# Mutations at the interface of a nanobody and a cysteine methyltransferase

The starting design was a 118-residue nanobody (VHH) modelled against a cysteine methyltransferase from the FCB group.

Target sequence: MNRTHHPSELFEEVLLAIESIPEGCVATYGQIAGIVGTGPRQVAQALRSCPDGRSVPWFRVINSAGKVSEHLSKDRQRELLEQEGIGLENDRVDLEVYGWSEDGE

Starting design: QVQLQESGGGLVQAGGSLRLSCAGSGRLSDYFTVAWFRQAPGKEREFVSSIKIRRDTTVYRDSVKGRFTIARDNAANAVYLQMNSLKPEDTAVYYCAAVVRDSYTIYWGQGTQVTVSS

Modelled complex:
């Protein structure tokens, strides 16, 4: 029973990983999936199913090309990223500059 | 690897209080986030509260806002959950989880039982 495969635990681990992305950083769906041991589709599903009151920083999750997603409000996501000082160029975030790493705050 | 241990659970009358503690083998500064979850029999595990360690930013599920407080205790190298105005609906096994900074790994505690009698 050490490694859980219960669906609600995977869902909560995805949300907990996303919550842990520091302000001013982004992560890809694949990066979150790798942390939890699931797939990018499951990460996207967890975000769609997240209760509004949970306050998960959904906007810090982007695709591997660095682009914001049509699954979420694109204009709202851009606004929230820019408020954290994350620059966008053609709806793309530079993952080399803003990507989540252990050194980020 | 990190080992997390919850403590402070027990039986309490409705309206009462309990303080849960989550202590780990790592230092608090080694975590991005520490969170509390709970699971009642026959129900899915649900988020209760979280704290981002470096910023002290807290989040609460709506049903516990104003009654529960999450905070860190640096001296004890632990995170606690102060639970006030407890209701029978709060009866569950409470788990802590932590996200470790250097590996991004999520660790879970074993859980502590909280039972609120009317």
């Amino acid at each position: 029973m050490n490694r859980t495969h219960h669906p609600s635990e995977l869902f909560e681990e995805v949300l907990l990983a996303i919550e842990s992305i520091p302000e001013g950083c982004v992560a890809t769906y694949g990066q979150i999936a790798g942390i939890v041991g699931t797939g990018p589709r499951q990460v996207a599903q967890a975000l769609r199913s997240c209760p509004d009151g949970r306050s998960v920083p959904w906007f810090r999750v982007i695709n591997s090309a660095g682009k914001v997603s049509e699954h979420l409000s694109k204009d709202r996501q851009r606004e929230l990223l820019e408020q954290e000082g994350i620059g966008l160029e053609n709806d793309r975030v530079d993952l080399e500059v803003y990507g989540w790493s252990e050194d980020g705050e | 690897q990190v080992q997390l241990q919850e403590s402070g659970g027990g039986l309490v009358q409705a309206g009462g209080s309990l303080r849960l503690s989550c202590a780990g083998s790592g230092r608090l500064s080694d975590y991005f986030t520490v969170a509390w979850f709970r699971q009642a029999p026959g129900k899915e595990r649900e988020f209760v509260s979280s704290i981002k360690i470096r910023r002290d930013t807290t989040v609460y599920r709506d049903s516990v806002k104003g009654r529960f407080t999450i905070a860190r205790d640096n001296a004890a190298n632990a995170v606690y959950l102060q639970m006030n105005s407890l209701k029978p609906e709060d009866t569950a096994v409470y788990y802590c989880a932590a996200v470790v900074r250097d590996s991004y790994t999520i660790y879970w505690g074993q859980g502590t039982q909280v039972t609120v009698s009317s």

All structures and binding changes were computational predictions, and none was confirmed by measurement. Numbering is sequential along each chain, not by an antibody scheme, and residues belong to the binder unless marked as the target's.

The nanobody lay along an acidic target helix. Framework F37 and CDR residues T33 and V99 covered target L16, while R45 paired with target E9 and W108 hydrogen-bonded to target E13. CDR2 met target E19 and E23, and F32 and CDR3 reached the target's C-terminal loop, from W100 to E105. A script chose the mutations, and each candidate was built on and compared with the running best, initially this design.

## CDR2 and the target's glutamates

K52->L + A97->V was predicted to compromise binding severely. No reliable pose emerged. In CDR2, K52 had rested on target E19 and hydrogen-bonded to its backbone, although near the like charge of target R60. Leucine could not supply that bond, and valine added bulk where CDR3 A97 had grazed target L16. Either could have been responsible.

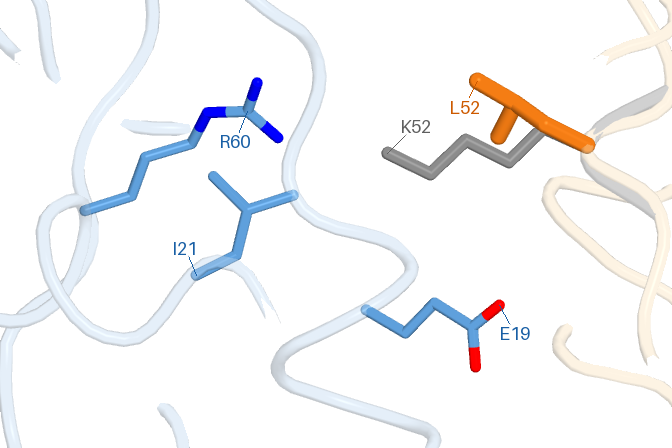
K52->L laid onto the earlier design's pose near target E19, I21 and R60, with the old side chain gray, the new one orange and target residues blue. Each close-up shows one of several predicted models, with close polar atoms joined by dashes; the text follows the consensus of the predictions, so the two can differ.

Checked in silico, A35->G + R54->K looked like a wash, and the running best was retained. Glycine removed a marginal CDR1 contact with target L16. In CDR2, lysine lay against target E105 without the salt bridge arginine had made, suggesting that neither original interaction was critical.

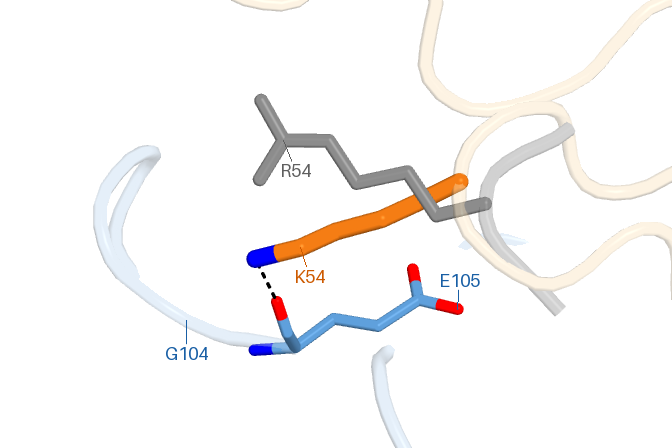
R54->K beside target G104 and E105.

For K52->R + R54->Y, predicted affinity was far lower than for the running best. The complex could not be modelled with confidence. Arginine kept the charge at position 52 but may have fitted poorly between target E19 and R60, while tyrosine replaced the charged partner of target E105 with a neutral ring.

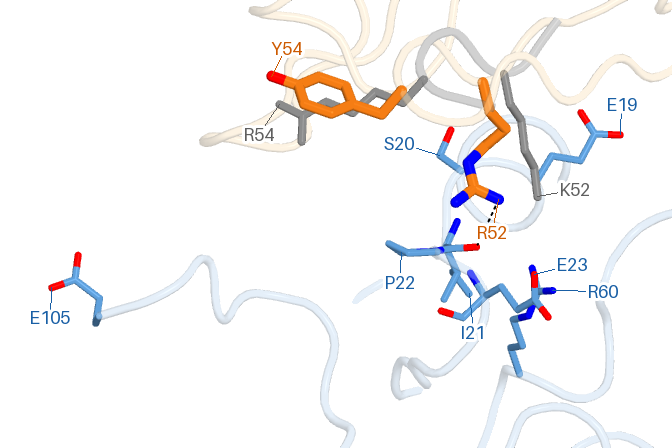
K52->R + R54->Y near target E19, E23, R60 and E105.

## CDR1, CDR3 and the surface around target W100

In silico, F32->L + Y104->D lowered affinity sharply. It left no dependable pose. F32 in CDR1 had covered target S20, P22 and W100, and Y104 in CDR3 had covered target I35, W100 and S101. Both rings were lost, and aspartate probably suited neither this partly hydrophobic patch nor the acidic loop beside it.

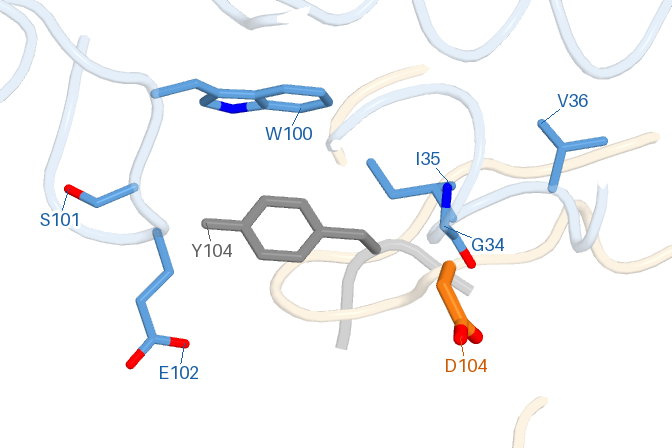
Y104->D laid onto the earlier design's pose near target I35, W100, S101 and E102.

The D102->W + I106->E variant was expected to bind much more weakly than the running best. Its placement was unresolved. In CDR3, D102 had only brushed target E102, whereas I106 had packed against target E13. Glutamate at 106 would face a like charge, a plausible penalty, although the bulky tryptophan could also have interfered.

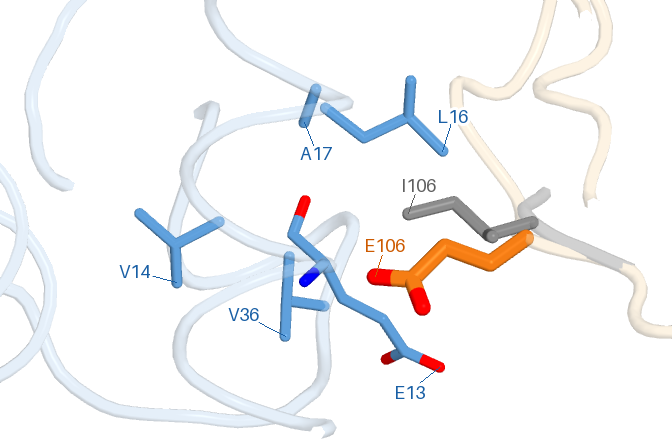
I106->E laid onto the earlier design's pose near target E13, L16 and A17.

F32->I + S50->N appeared, by prediction, to compromise binding heavily. No convincing complex was obtained. Isoleucine lacked the flat face that F32 had presented to target P22 and W100. Asparagine remained polar but may have been too long to reproduce the hydrogen bond from CDR2 S50 to target E19.

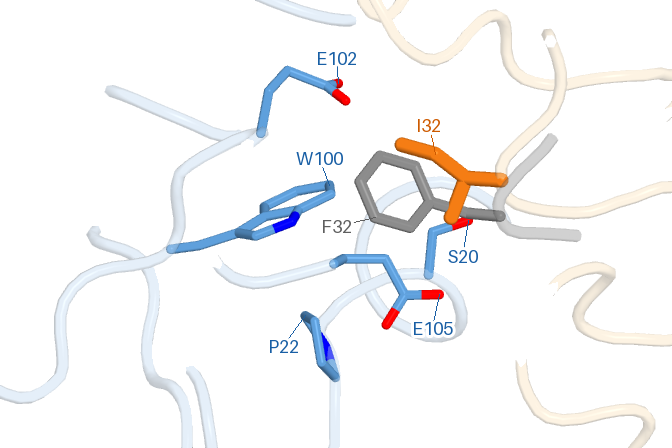
F32->I near target S20, P22 and W100.

Checked in silico, F32->I + R101->K looked like a downgrade. I32 kept target S20 but lost target P22 and W100. In CDR3, R101 had hydrogen-bonded to the backbone of target E102 and G104, whereas lysine found no stable partner, so charge alone seemed insufficient. A new hydrogen bond from Y104 to target W100 did not compensate.

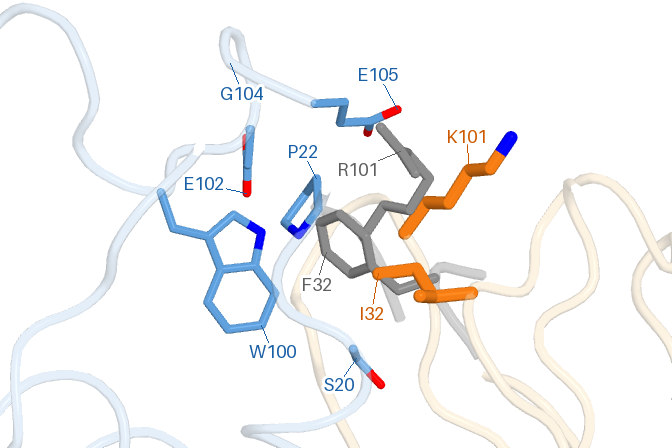
F32->I + R101->K near target P22, W100, E102 and G104.

With R101->G + Y104->F, computed affinity was lower than that of the running best. Glycine gave up the arginine's hydrogen bonds and hardly reached target E102. Phenylalanine preserved the packing on target I35, W100 and S101 and lay against target E102, but lost tyrosine's bond to that residue's backbone. A looser hold on the loop was a likely explanation.

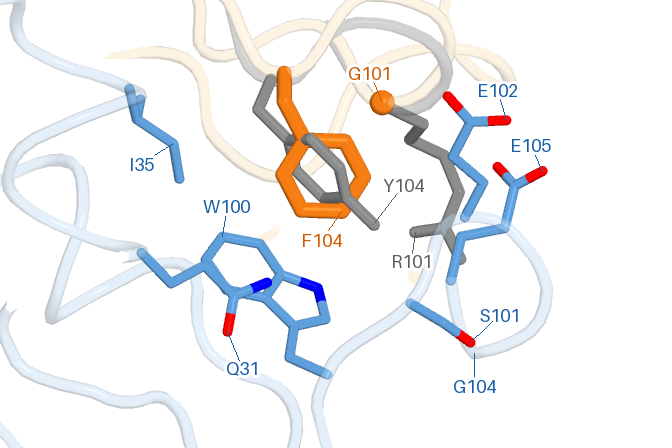
R101->G + Y104->F near target I35, W100, E102 and G104.

## The CDR2 and CDR3 edges of the site

In silico, V59->Q + Y104->L raised affinity, and this candidate became the running best. V59 in CDR2 had only skimmed target E19, R54 and S55. The longer, polar glutamine packed on target R54 and S55 and hydrogen-bonded to target E19 and the backbone of target S55. Leucine still covered target I35, W100 and S101, although positions 104 and 52 lost their bonds to the target backbone. The contacts pointed to glutamine as the source of the gain, but neither mutation was tested alone.

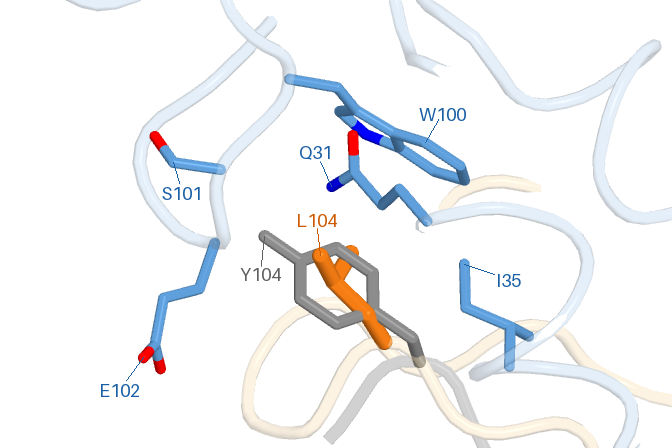
Y104->L beside target I35, W100 and S101.

The R54->S + D102->E variant was expected to bind more tightly, and it replaced the running best. Serine stayed against target E105 without arginine's salt bridge, and glutamate at 102, like aspartate, made only glancing contact with target E102. Elsewhere, F32 gained packing on target E102 and G104, and R101 regained a bond to the backbone of target E102, while R45 lost a backbone hydrogen bond with target S8. The benefit may have been indirect, through better seating of the target's C-terminal loop.

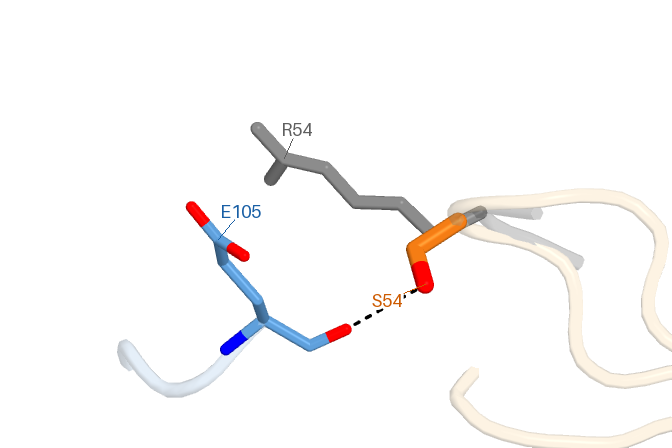
R54->S beside target E105.

## The C-terminal loop and the helix face

F32->Y + A97->V was predicted to compromise binding. Tyrosine hydrogen-bonded to target W100 and gained target S20, but lost packing on target E102, G104 and E105. Valine packed on target L16, while F37 lost that contact. V99 also left target W100, and R55 lost the salt bridge to target E105 that it had in the running best. These losses apparently outweighed the gains, which included a hydrogen bond from framework E44 to target S8.

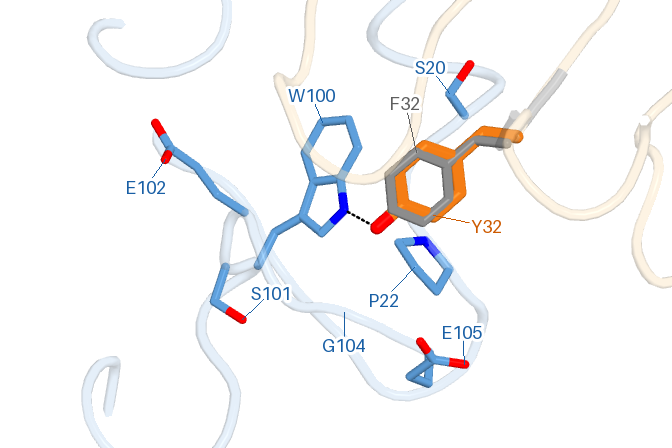
F32->Y near target S20, P22, W100 and E105.

Checked in silico, V99->I + I106->K looked like a major downgrade. It yielded no trustworthy pose. V99 had sat against target L16, S20 and W100, where an extra carbon may have caused crowding. I106 had packed on target E13 and I35 and made a backbone hydrogen bond with target R3. Lysine might have complemented the glutamate, but it sacrificed a branched hydrophobic side chain.

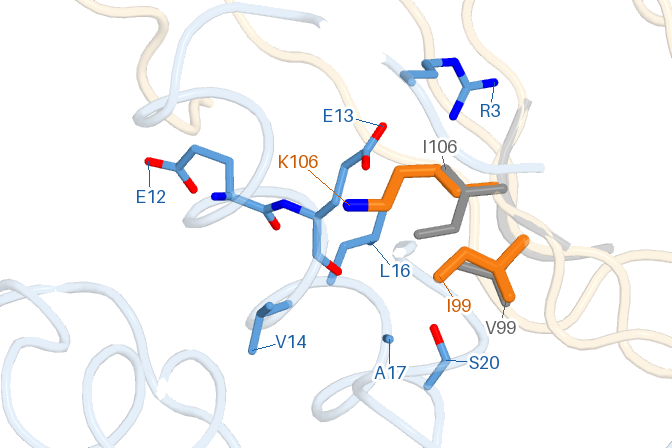
V99->I + I106->K laid onto the earlier design's pose near target R3, E13, L16 and S20.

For S103->D + L104->S, predicted affinity was lower than for the running best. Aspartate brought negative charge near target E102, and the backbone hydrogen bond from CDR3 S103 to that residue disappeared. Serine at 104 still touched target I35 and W100 but offered less hydrophobic surface. F32 traded target E102 and E105 for target S20, and R55 lost target E105, consistent with a displaced loop.

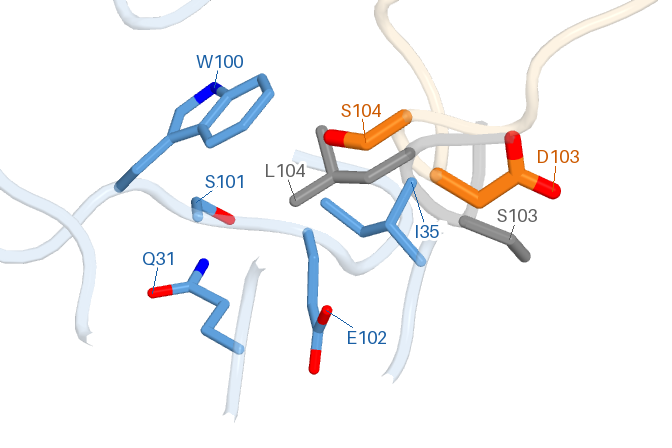
S103->D + L104->S near target I35, W100 and E102.

In silico, F32->Y + I106->V reduced affinity steeply. Valine kept target E13 but lost target I35 and the backbone bond with target R3, while L104 gained contact with target E102. Y32 again bonded to target W100 and lost the end of the loop, and F37, R55 and V99 lost the same contacts as with F32->Y + A97->V. That recurrence implicated tyrosine, and the shortened side chain at 106 may have deepened the drop.

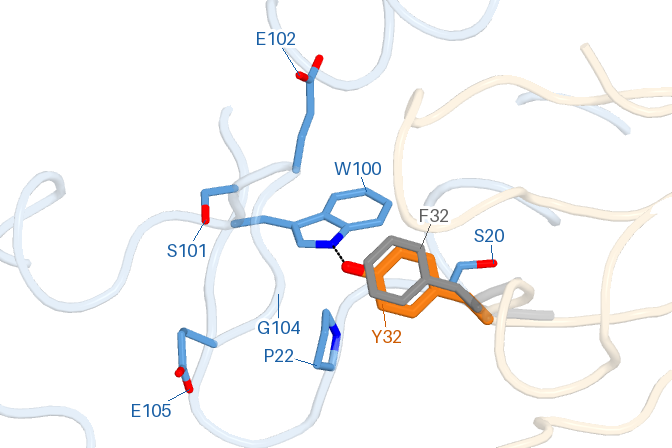
F32->Y among target S20, P22, W100 and E102.

## CDR2 around target E19 and E23

The R55->Y + T105->L variant was expected to bind far more weakly than the running best. R55 in CDR2 had formed salt bridges with target E23 and E105, whereas neutral tyrosine bonded only to the backbone of target E23. In CDR3, leucine just reached target I35, where threonine had made no lasting contact. F32 and R101 also lost loop contacts, despite gains along the helix by F32, E44 and I106. The missing positive charge was the most evident liability.

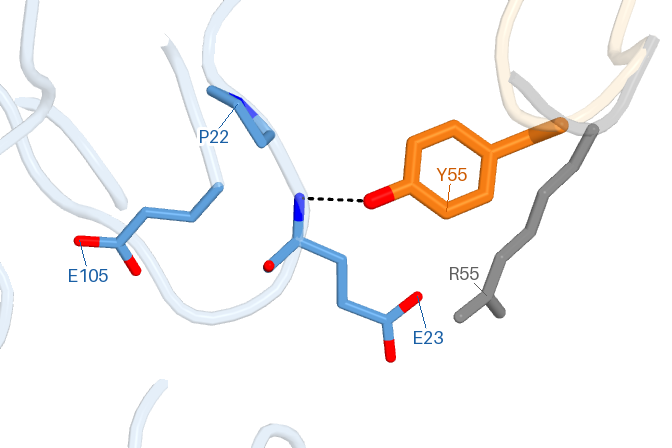
R55->Y near target P22, E23 and E105.

By prediction, Q59->F + E102->Y appeared to compromise binding greatly. Phenylalanine kept only packing on target S55, lacking the amide that had bonded to target E19 and the S55 backbone. Tyrosine at 102 remained peripheral. F32 lost target E102 and E105, and R55 lost target E105. New contacts from K52 to the backbone of target I21 and from L104 to target E102 did not offset this.

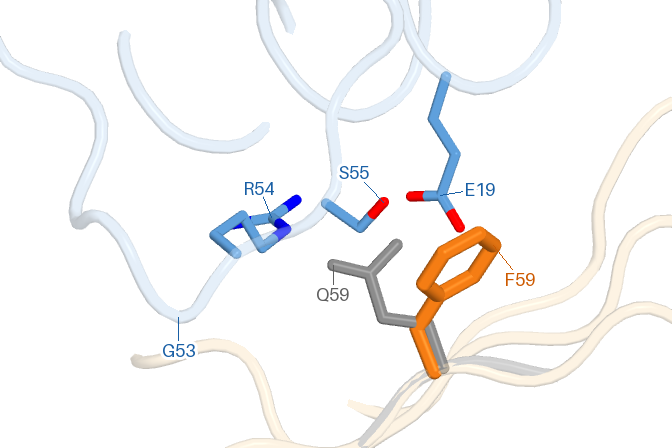
Q59->F near target E19, R54 and S55.

Checked in silico, S50->G + K52->R looked like a downgrade. In the running best, S50 hydrogen-bonded to target E19 and K52 formed a salt bridge with it. Glycine had no hydroxyl to offer, and arginine lost the bridge and lay near the positive target R60. Weaker engagement of target E19, perhaps with added repulsion, could explain the result.

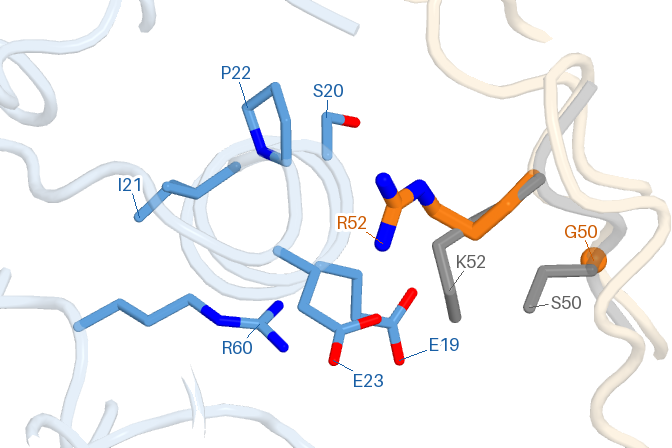
S50->G + K52->R near target E19 and R60.

## The resulting design and the target's preferences

The best design overall carried R54->S + V59->Q + D102->E + Y104->L. It was predicted to bind better than the start, with moderate confidence in the modelled interface.

Final design: QVQLQESGGGLVQAGGSLRLSCAGSGRLSDYFTVAWFRQAPGKEREFVSSIKISRDTTQYRDSVKGRFTIARDNAANAVYLQMNSLKPEDTAVYYCAAVVRESLTIYWGQGTQVTVSS

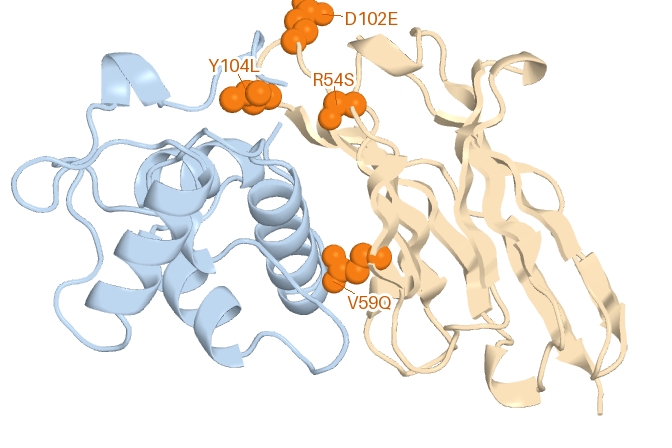
The final complex, with the target pale blue, the binder pale orange and the side chains that differ from the start as orange spheres.

Because mutations came in pairs, preferences at single positions remained inferences. The predictions favored surrounding target E19 with a small hydroxyl at 50, lysine at 52 and glutamine at 59. They also favored arginine at 55 for target E23 and E105, and at 101 for the backbone of the C-terminal loop. Position 54 did not need a charge.

Around target W100, the models favored phenylalanine at 32, valine at 99 and a hydrophobic residue at 104, where leucine sufficed. Isoleucine at 106 spanned target E13 and I35. T33, F37, R45 and W108 held the helix in both the starting and final designs, but were never varied.

The predictions argued against acidic residues at 103, 104 or 106, lysine at 106, arginine at 52 beside target R60, and aromatic rings in place of the polar contacts at 55 and 59. Even conservative replacements of F32 appeared only in candidates predicted to bind more weakly.